# Side-chain changes in a nanobody against a DUF4160 protein

The surface covered by this nanobody is a helical stretch and its neighbouring loops on a DUF4160 domain-containing protein from Gemmatimonadota. It mixes leucines, prolines and alanines with charged and polar side chains. All structures and outcomes described here came from computation, and none was measured.

Target sequence: MAVWKQIIAGCEVKIHNVDHRPPHCHAVVVGRDLRIDLRTLEVLNPPPKQLPPPLLRGLAECQAELLGAWDRVKVVPSGSSPGVW

Starting nanobody: QVQLVESGGGLVQPGGSLRLSCAASGSLFILSTMGWYRQAPGKQRELVAHINSKGSTYYADSVKGRFTISRDNAKNTVYLQMNSLKPEDTAVYYCNEKVIVEDPDDPDSARPYNSWGQGTQVTVSS

Predicted structure:
Amino acid sequence: MAVWKQIIAGCEVKIHNVDHRPPHCHAVVVGRDLRIDLRTLEVLNPPPKQLPPPLLRGLAECQAELLGAWDRVKVVPSGSSPGVW
Amino acid sequence: QVQLVESGGGLVQPGGSLRLSCAASGSLFILSTMGWYRQAPGKQRELVAHINSKGSTYYADSVKGRFTISRDNAKNTVYLQMNSLKPEDTAVYYCNEKVIVEDPDDPDSARPYNSWGQGTQVTVSS
Repeated sequence: MAVWKQIIAGCEVKIHNVDHRPPHCHAVVVGRDLRIDLRTLEVLNPPPKQLPPPLLRGLAECQAELLGAWDRVKVVPSGSSPGVW
Repeated sequence: QVQLVESGGGLVQPGGSLRLSCAASGSLFILSTMGWYRQAPGKQRELVAHINSKGSTYYADSVKGRFTISRDNAKNTVYLQMNSLKPEDTAVYYCNEKVIVEDPDDPDSARPYNSWGQGTQVTVSS
């Protein structure tokens, strides 16, 4: 389940309702599920760190909204399997 | 490559005000999203506010209505006006410059680059 979900540049982007720090979103890019830091917009995992420019620009345009949505996440300790709750 | 120089920190009583400044070197400032982060002892660094190249702003809930971020592109400088300061605002405040850089050799690749200042101490204590 997600507190926030949209298609950006053809990629599904969402913020899970239960997840662990740091603040991040999940983006599906060519079948890869990427975790992207909401403060820096860097790919946390998996590599590579590069993103398609339209996706990165779209994330940047929505950054304030994404960070606001993270405030609704139930944050759990690392090592849990947060995904959906 | 980019140098960020923060100033304006100090000791202030609760209810007081401070204005932080961050001067950026380099020609990419006008394309950047500038931000202020803070880190209190024993805590993780957190975003306080940011302002993109178009002037759109974001504030953490804990500072909304009290803090104002602004930018002066002619001076390559970002500001944080902090009013109604509280003891929980005590932290080292860091300036951040984020620029999206596209790979000149691969039009389908880009990544963000983040630069950080050295930080300025803000202490709110009676």

Residues are numbered sequentially along each chain, without an antibody numbering scheme. At the start, the binder's CDR3 made most of the contacts, with target T40 to E42 and the stretch from K49 to R57. Binder Y58 in CDR2 lay against target A64, while framework Q44 and L47 met target R21 and L67. Each design was made from, and compared with, the best one so far, called the working design.

## Design 1

K54→R + S109→V + N114→H gave a better predicted binder. In CDR2, K54 had made no steady contact, whereas R54 formed a salt bridge with target E61. In CDR3, V109 rested on target Q50 as serine had. H114 kept asparagine's packing against target T40, hydrogen-bonded to its backbone and reached target E42. Framework L47 also gained contact with target R39. The new polar interactions plausibly helped, although no swap was tested separately here. All three entered the working design.

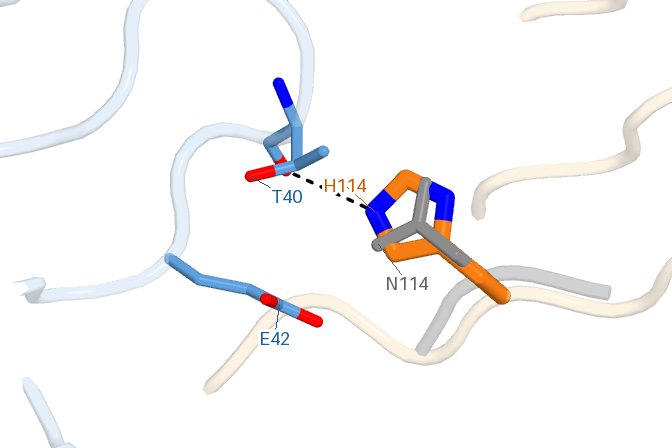
N114→H beside target T40 and E42, with the old side chain gray, the new one orange and target residues blue. Only one of the repeated predictions is pictured each time, with dashes for its possible hydrogen bonds; only those that persist from model to model count as bonds in the text.

## Design 2

With I100→Y + A110→Q + P112→V, predicted binding was far weaker. In CDR3, I100 had packed against target L56 and R57, and P112 against target L41, E42 and L56. A110 had lain on target P53, sharing a backbone hydrogen bond with target L51. The variant had no reliable pose, so its contacts were unknown. Larger side chains may have crowded this patch, and losing proline may have loosened the loop.

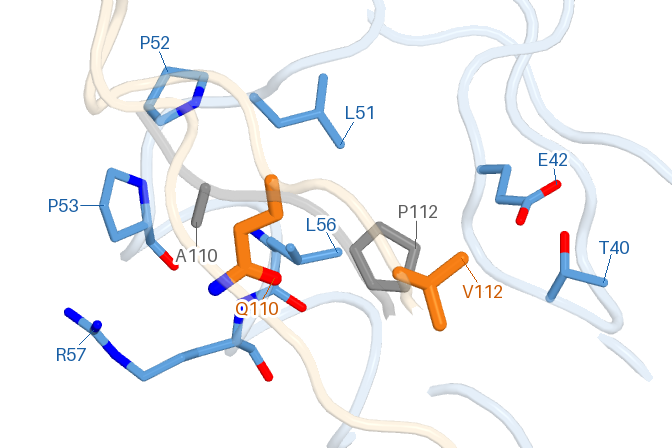
A110→Q + P112→V laid onto the earlier pose, near target L41's neighbours T40 and E42 and target L51, P53 and L56.

## Design 3

R54→Q + Y58→N + E102→Q was expected to be a much weaker binder. The glutamines removed the charges that had paired binder R54 with target E61 and binder E102 with target R57. Asparagine replaced the CDR2 ring that had covered target A64 and L67. The complex could not be placed confidently, and any of these losses might have been responsible.

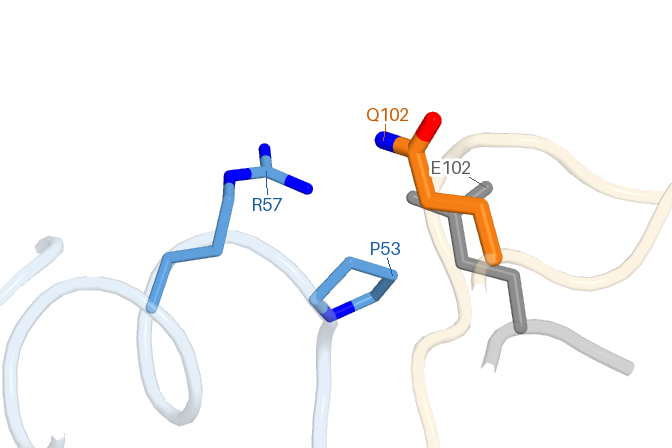
E102→Q superimposed on the earlier pose, with target P53 and R57.

## Design 4

R54→Y + S56→N + P112→S was expected to hurt considerably. Tyrosine could not replace the salt bridge to target E61, and serine offered little of the nonpolar surface that proline had set against target L41 and L56. S56, in CDR2, had only grazed target A64. No dependable pose emerged, leaving the first and third swaps as likely but unproven causes.

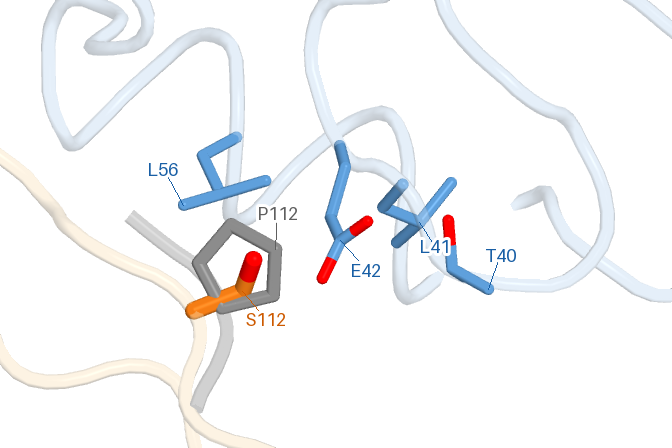
P112→S overlaid on the earlier pose, among target T40, L41, E42 and L56.

## Design 5

Predicted binding fell sharply with H50→S + S56→W + H114→S. Binder H50, in CDR2, had leaned on target Q63, and H114 had engaged target T40 and E42. Serines probably could not span those distances, while tryptophan added considerable bulk near target A64. The binder's placement was too uncertain to separate these effects.

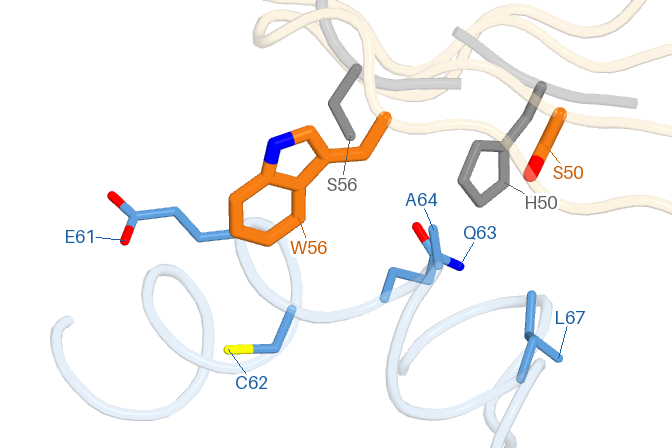
H50→S + S56→W near target E61, Q63, A64 and L67.

## Design 6

D108→Y + V109→Y + H114→Q made a far poorer predicted binder. In CDR3, D108 had brushed target L51, P52 and P53, and V109 had packed against target Q50. Adjacent tyrosines may have been hard to accommodate along this loop. Glutamine can still donate a hydrogen bond, but lacks the ring that histidine had presented to target T40. No trustworthy pose was available to test either idea.

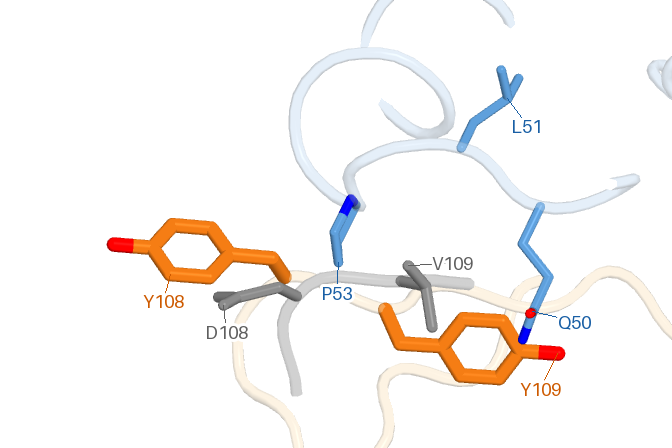
D108→Y + V109→Y laid onto the earlier pose, beside target Q50, L51 and P53.

## Design 7

The combination I100→V + P107→R + D108→H was expected to bind much more weakly. Valine shortened the side chain that had met target L56 and R57. Binder P107 and D108 had made only glancing contact around target P53, so their replacement may have mattered more to the shape and charge of CDR3. The model did not settle on a binding arrangement.

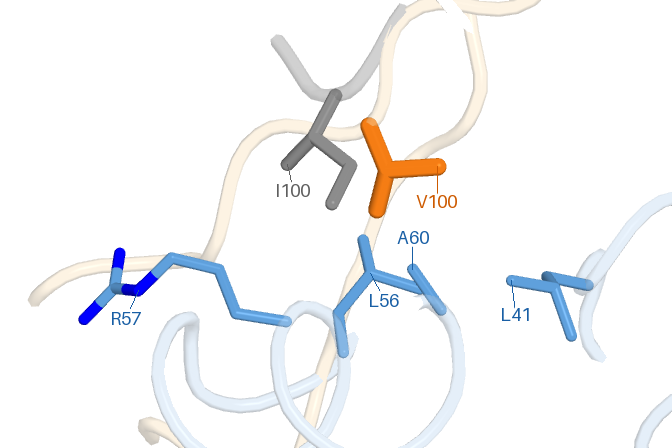
I100→V superimposed on the earlier pose, with target L41, L56, R57 and A60.

## Design 8

For K98→R + I100→V + V109→S, predicted binding was again far weaker, and the pose was unresolved. K98, in CDR3, had packed against target L41, a nonpolar neighbour that may not have suited arginine's broader charged tip. Valine again offered less to target L56. Serine at binder position 109 was a less obvious suspect, since it had contacted target Q50 in the starting design.

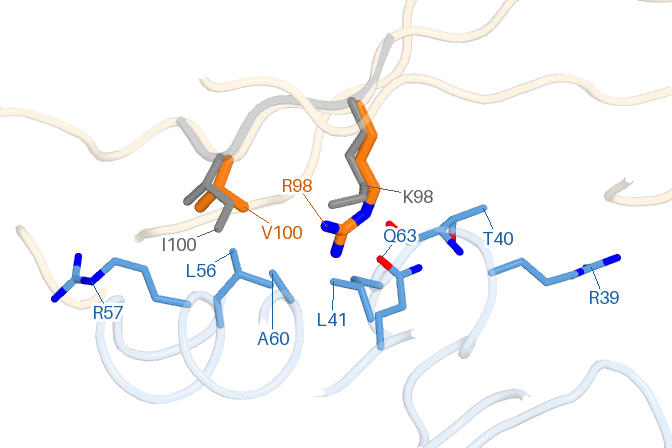
K98→R + I100→V overlaid on the earlier pose, near target T40, L41, L56, R57 and Q63.

## Design 9

I100→A + E102→D + P107→L was a much poorer predicted binder. Alanine removed most of the side chain facing target L56 and R57. Aspartate kept the charge of binder E102, but may have been too short to reach target R57 while packing on P53. Leucine replaced a proline that might have braced CDR3. Without a credible pose, these explanations remained inferences.

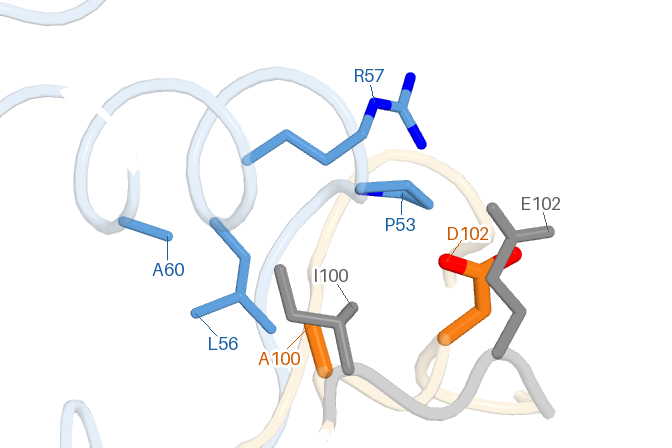
I100→A + E102→D laid onto the earlier pose, with target P53, L56, R57 and A60.

## Design 10

The single swap N52→D was expected to hurt greatly. This CDR2 asparagine had made only faint contact with target A60, which did not explain why the variant lacked a confident placement. Aspartate is similar in size, so its negative charge, not far from target E61, or the loss of a hydrogen-bond donor may have been the problem.

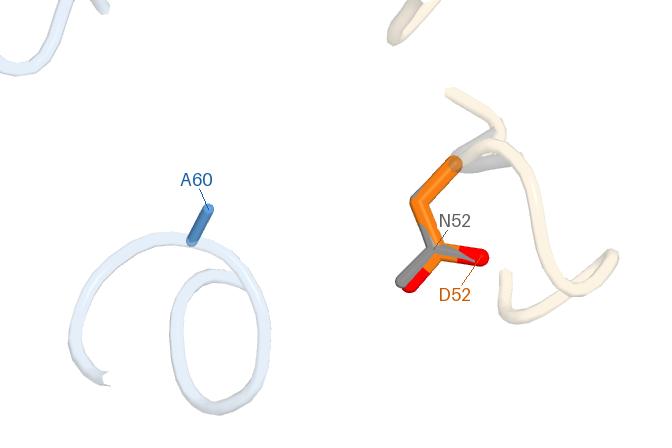
N52→D superimposed on the earlier pose, beside target A60.

## Design 11

R54→W + S56→M + Y58→G left predicted binding far weaker, with no convincing pose. Within CDR2, tryptophan removed the charge that had complemented target E61, methionine added length near target A64, and glycine stripped away the ring covering target A64 and L67. Extra hydrophobic bulk at the first two positions apparently did not compensate.

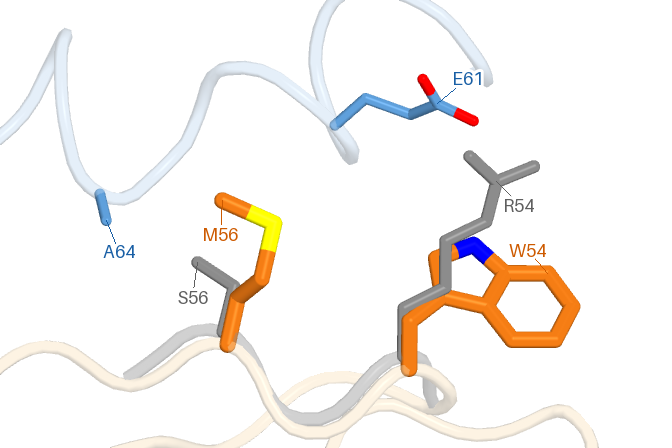
R54→W + S56→M overlaid on the earlier pose, with target E61 and A64.

## Design 12

Y58→V + D103→L + A110→F was expected to be a far weaker binder. Valine offered less surface than tyrosine to target A64 and L67. D103, in CDR3, had scarcely met target Q50. Phenylalanine was placed where alanine had approached closely enough for a backbone bond with target L51, and may have forced the chains apart. The variant's own contacts could not be established.

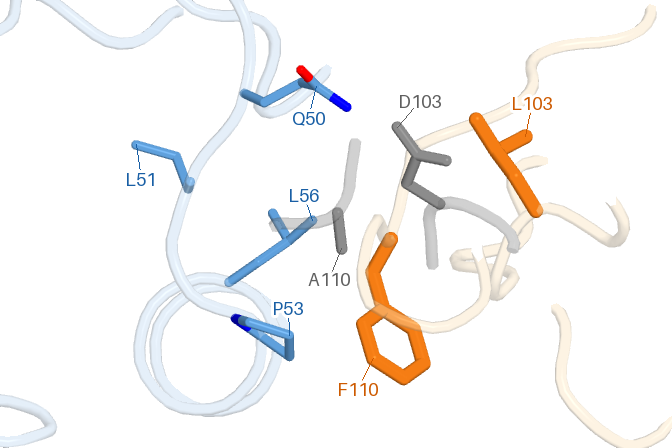
D103→L + A110→F laid onto the earlier pose, near target Q50, L51, P53 and L56.

## Design 13

R54→N alone produced a much poorer predicted binder, whose position on the target was uncertain. Short, neutral asparagine could not reproduce the salt bridge to target E61. This isolated swap suggested that the working design relied on arginine's reach and charge, although the starting design had adopted a pose without that bridge.

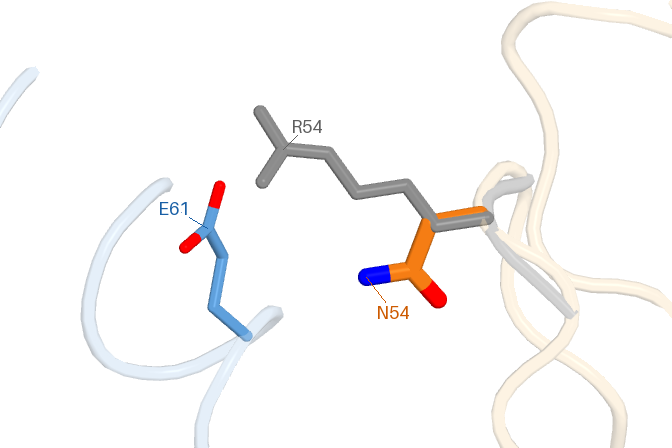
R54→N superimposed on the earlier pose, opposite target E61.

## Design 14

Predicted binding was far weaker after H114→N. The swap removed the ring that had hydrogen-bonded to the backbone of target T40 and packed against T40 and E42, and no reliable pose remained. Asparagine had contacted target T40 in the starting design, so the value of histidine probably depended partly on the accompanying residues at binder positions 54 and 109.

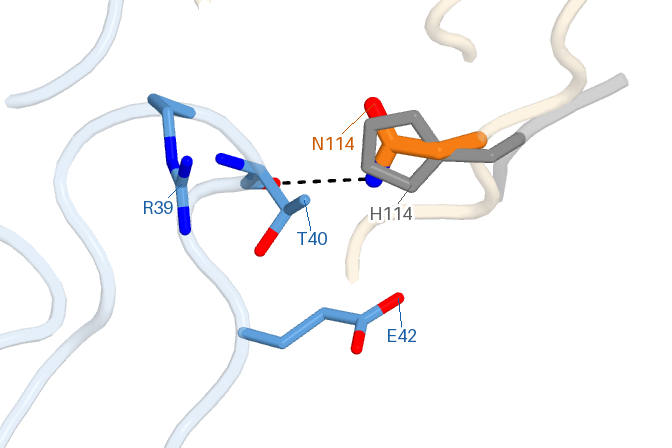
H114→N near target R39, T40 and E42.

## Design 15

R54→K + I100→W + R111→Y was expected to hurt substantially. Lysine kept a positive charge, but had not bridged to target E61 in the starting design. Tryptophan may have overfilled the space beside target L56, and tyrosine replaced a CDR3 arginine that had lightly touched target K49, Q50 and L56. With the pose undetermined, no single swap could be blamed.

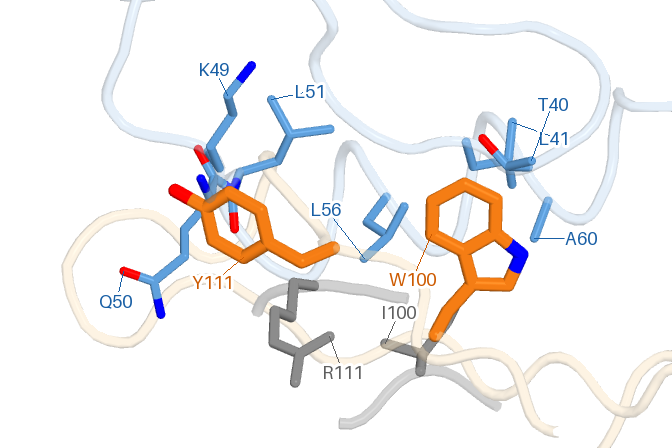
I100→W + R111→Y overlaid on the earlier pose, among target L41, K49, Q50, L51 and L56.

## Design 16

I30→S was expected to be a stronger binder. Neither residue at this CDR1 position made steady contact with the target, although binder R54 now packed against target E61 as well as pairing with its charge. The contacts did not directly explain the gain; serine may have altered how CDR1 sat beside the other loops. The swap joined the working design.

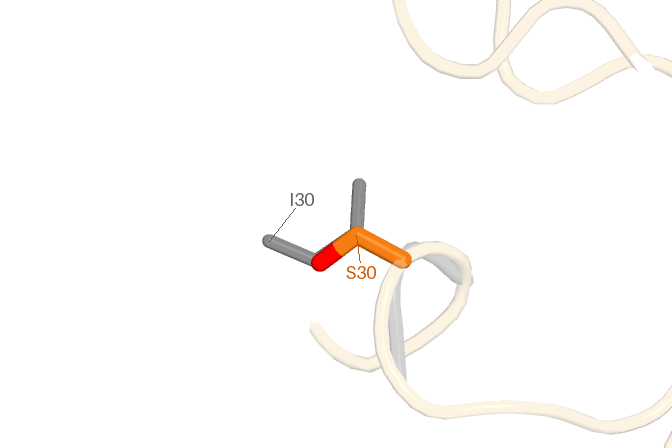
I30→S, with no target residue close enough to be drawn.

## Design 17

With L31→R + K98→M + V109→S, predicted binding was far stronger. Position 31, in CDR1, remained without steady target contact. K98 had packed against target L41, whereas M98 lightly touched target T40, L41, A60 and Q63. S109 kept valine's contact with target Q50, and binder R54 lost its added packing on target E61 but retained the salt bridge. These small shifts did not account for so large a gain. Removing a charge from beside a leucine may have helped, but no swap was isolated. All three were kept.

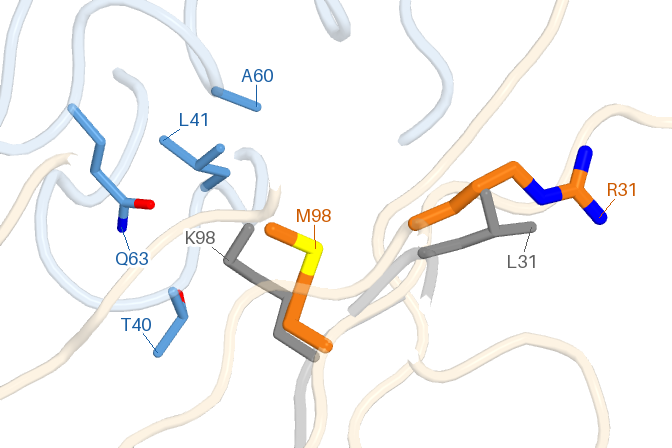
L31→R + K98→M, with target T40, L41, A60 and Q63.

## The resulting nanobody

Design 17 was the best overall, a far better predicted binder than the start, with a confidently modelled interface. It carried I30→S + L31→R + K54→R + K98→M + N114→H, position 109 having returned to serine.

Final sequence: QVQLVESGGGLVQPGGSLRLSCAASGSLFSRSTMGWYRQAPGKQRELVAHINSRGSTYYADSVKGRFTISRDNAKNTVYLQMNSLKPEDTAVYYCNEMVIVEDPDDPDSARPYHSWGQGTQVTVSS

In its framework, Y37 hydrogen-bonded to the backbone of target R39 and L47 packed against that residue. Binder D61 lay close to target D71, a potentially unfavourable pairing of like charges.

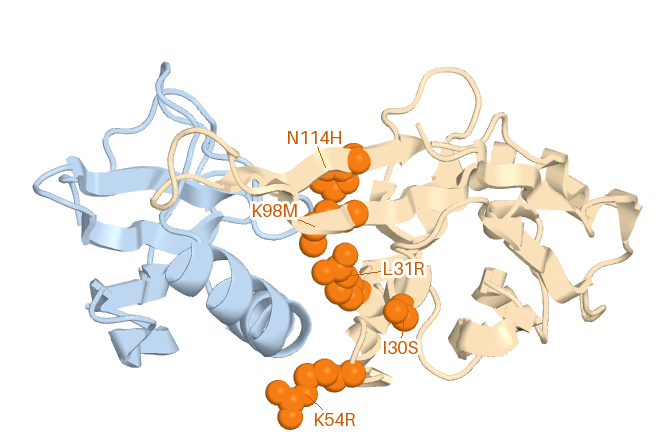
The final complex, with the target pale blue, the binder pale orange and side chains that differ from the start as orange spheres.

## What the predictions favor

The predictions favored compact nonpolar residues in the binder's CDR3: isoleucine at 100 against target L56 and R57, alanine at 110 beside target L51 and P53, and proline at 112 against target L41, E42 and L56. Around them, long charged side chains complemented the target, with binder R54 facing E61 and binder E102 facing R57. Rings suited binder position 114 at target T40, position 50 at target Q63 and position 58 over target A64 and L67. Serine at 109 sufficed for target Q50, and the best design combined methionine at 98 with polar residues at 30 and 31.

The clearest changes to avoid, each tested alone, were aspartate at binder position 52 and asparagine at 54 or 114. Designs that resized I100, enlarged A110, shortened Y58, or replaced E102 or P112 also had much weaker predicted binding, though always alongside other swaps.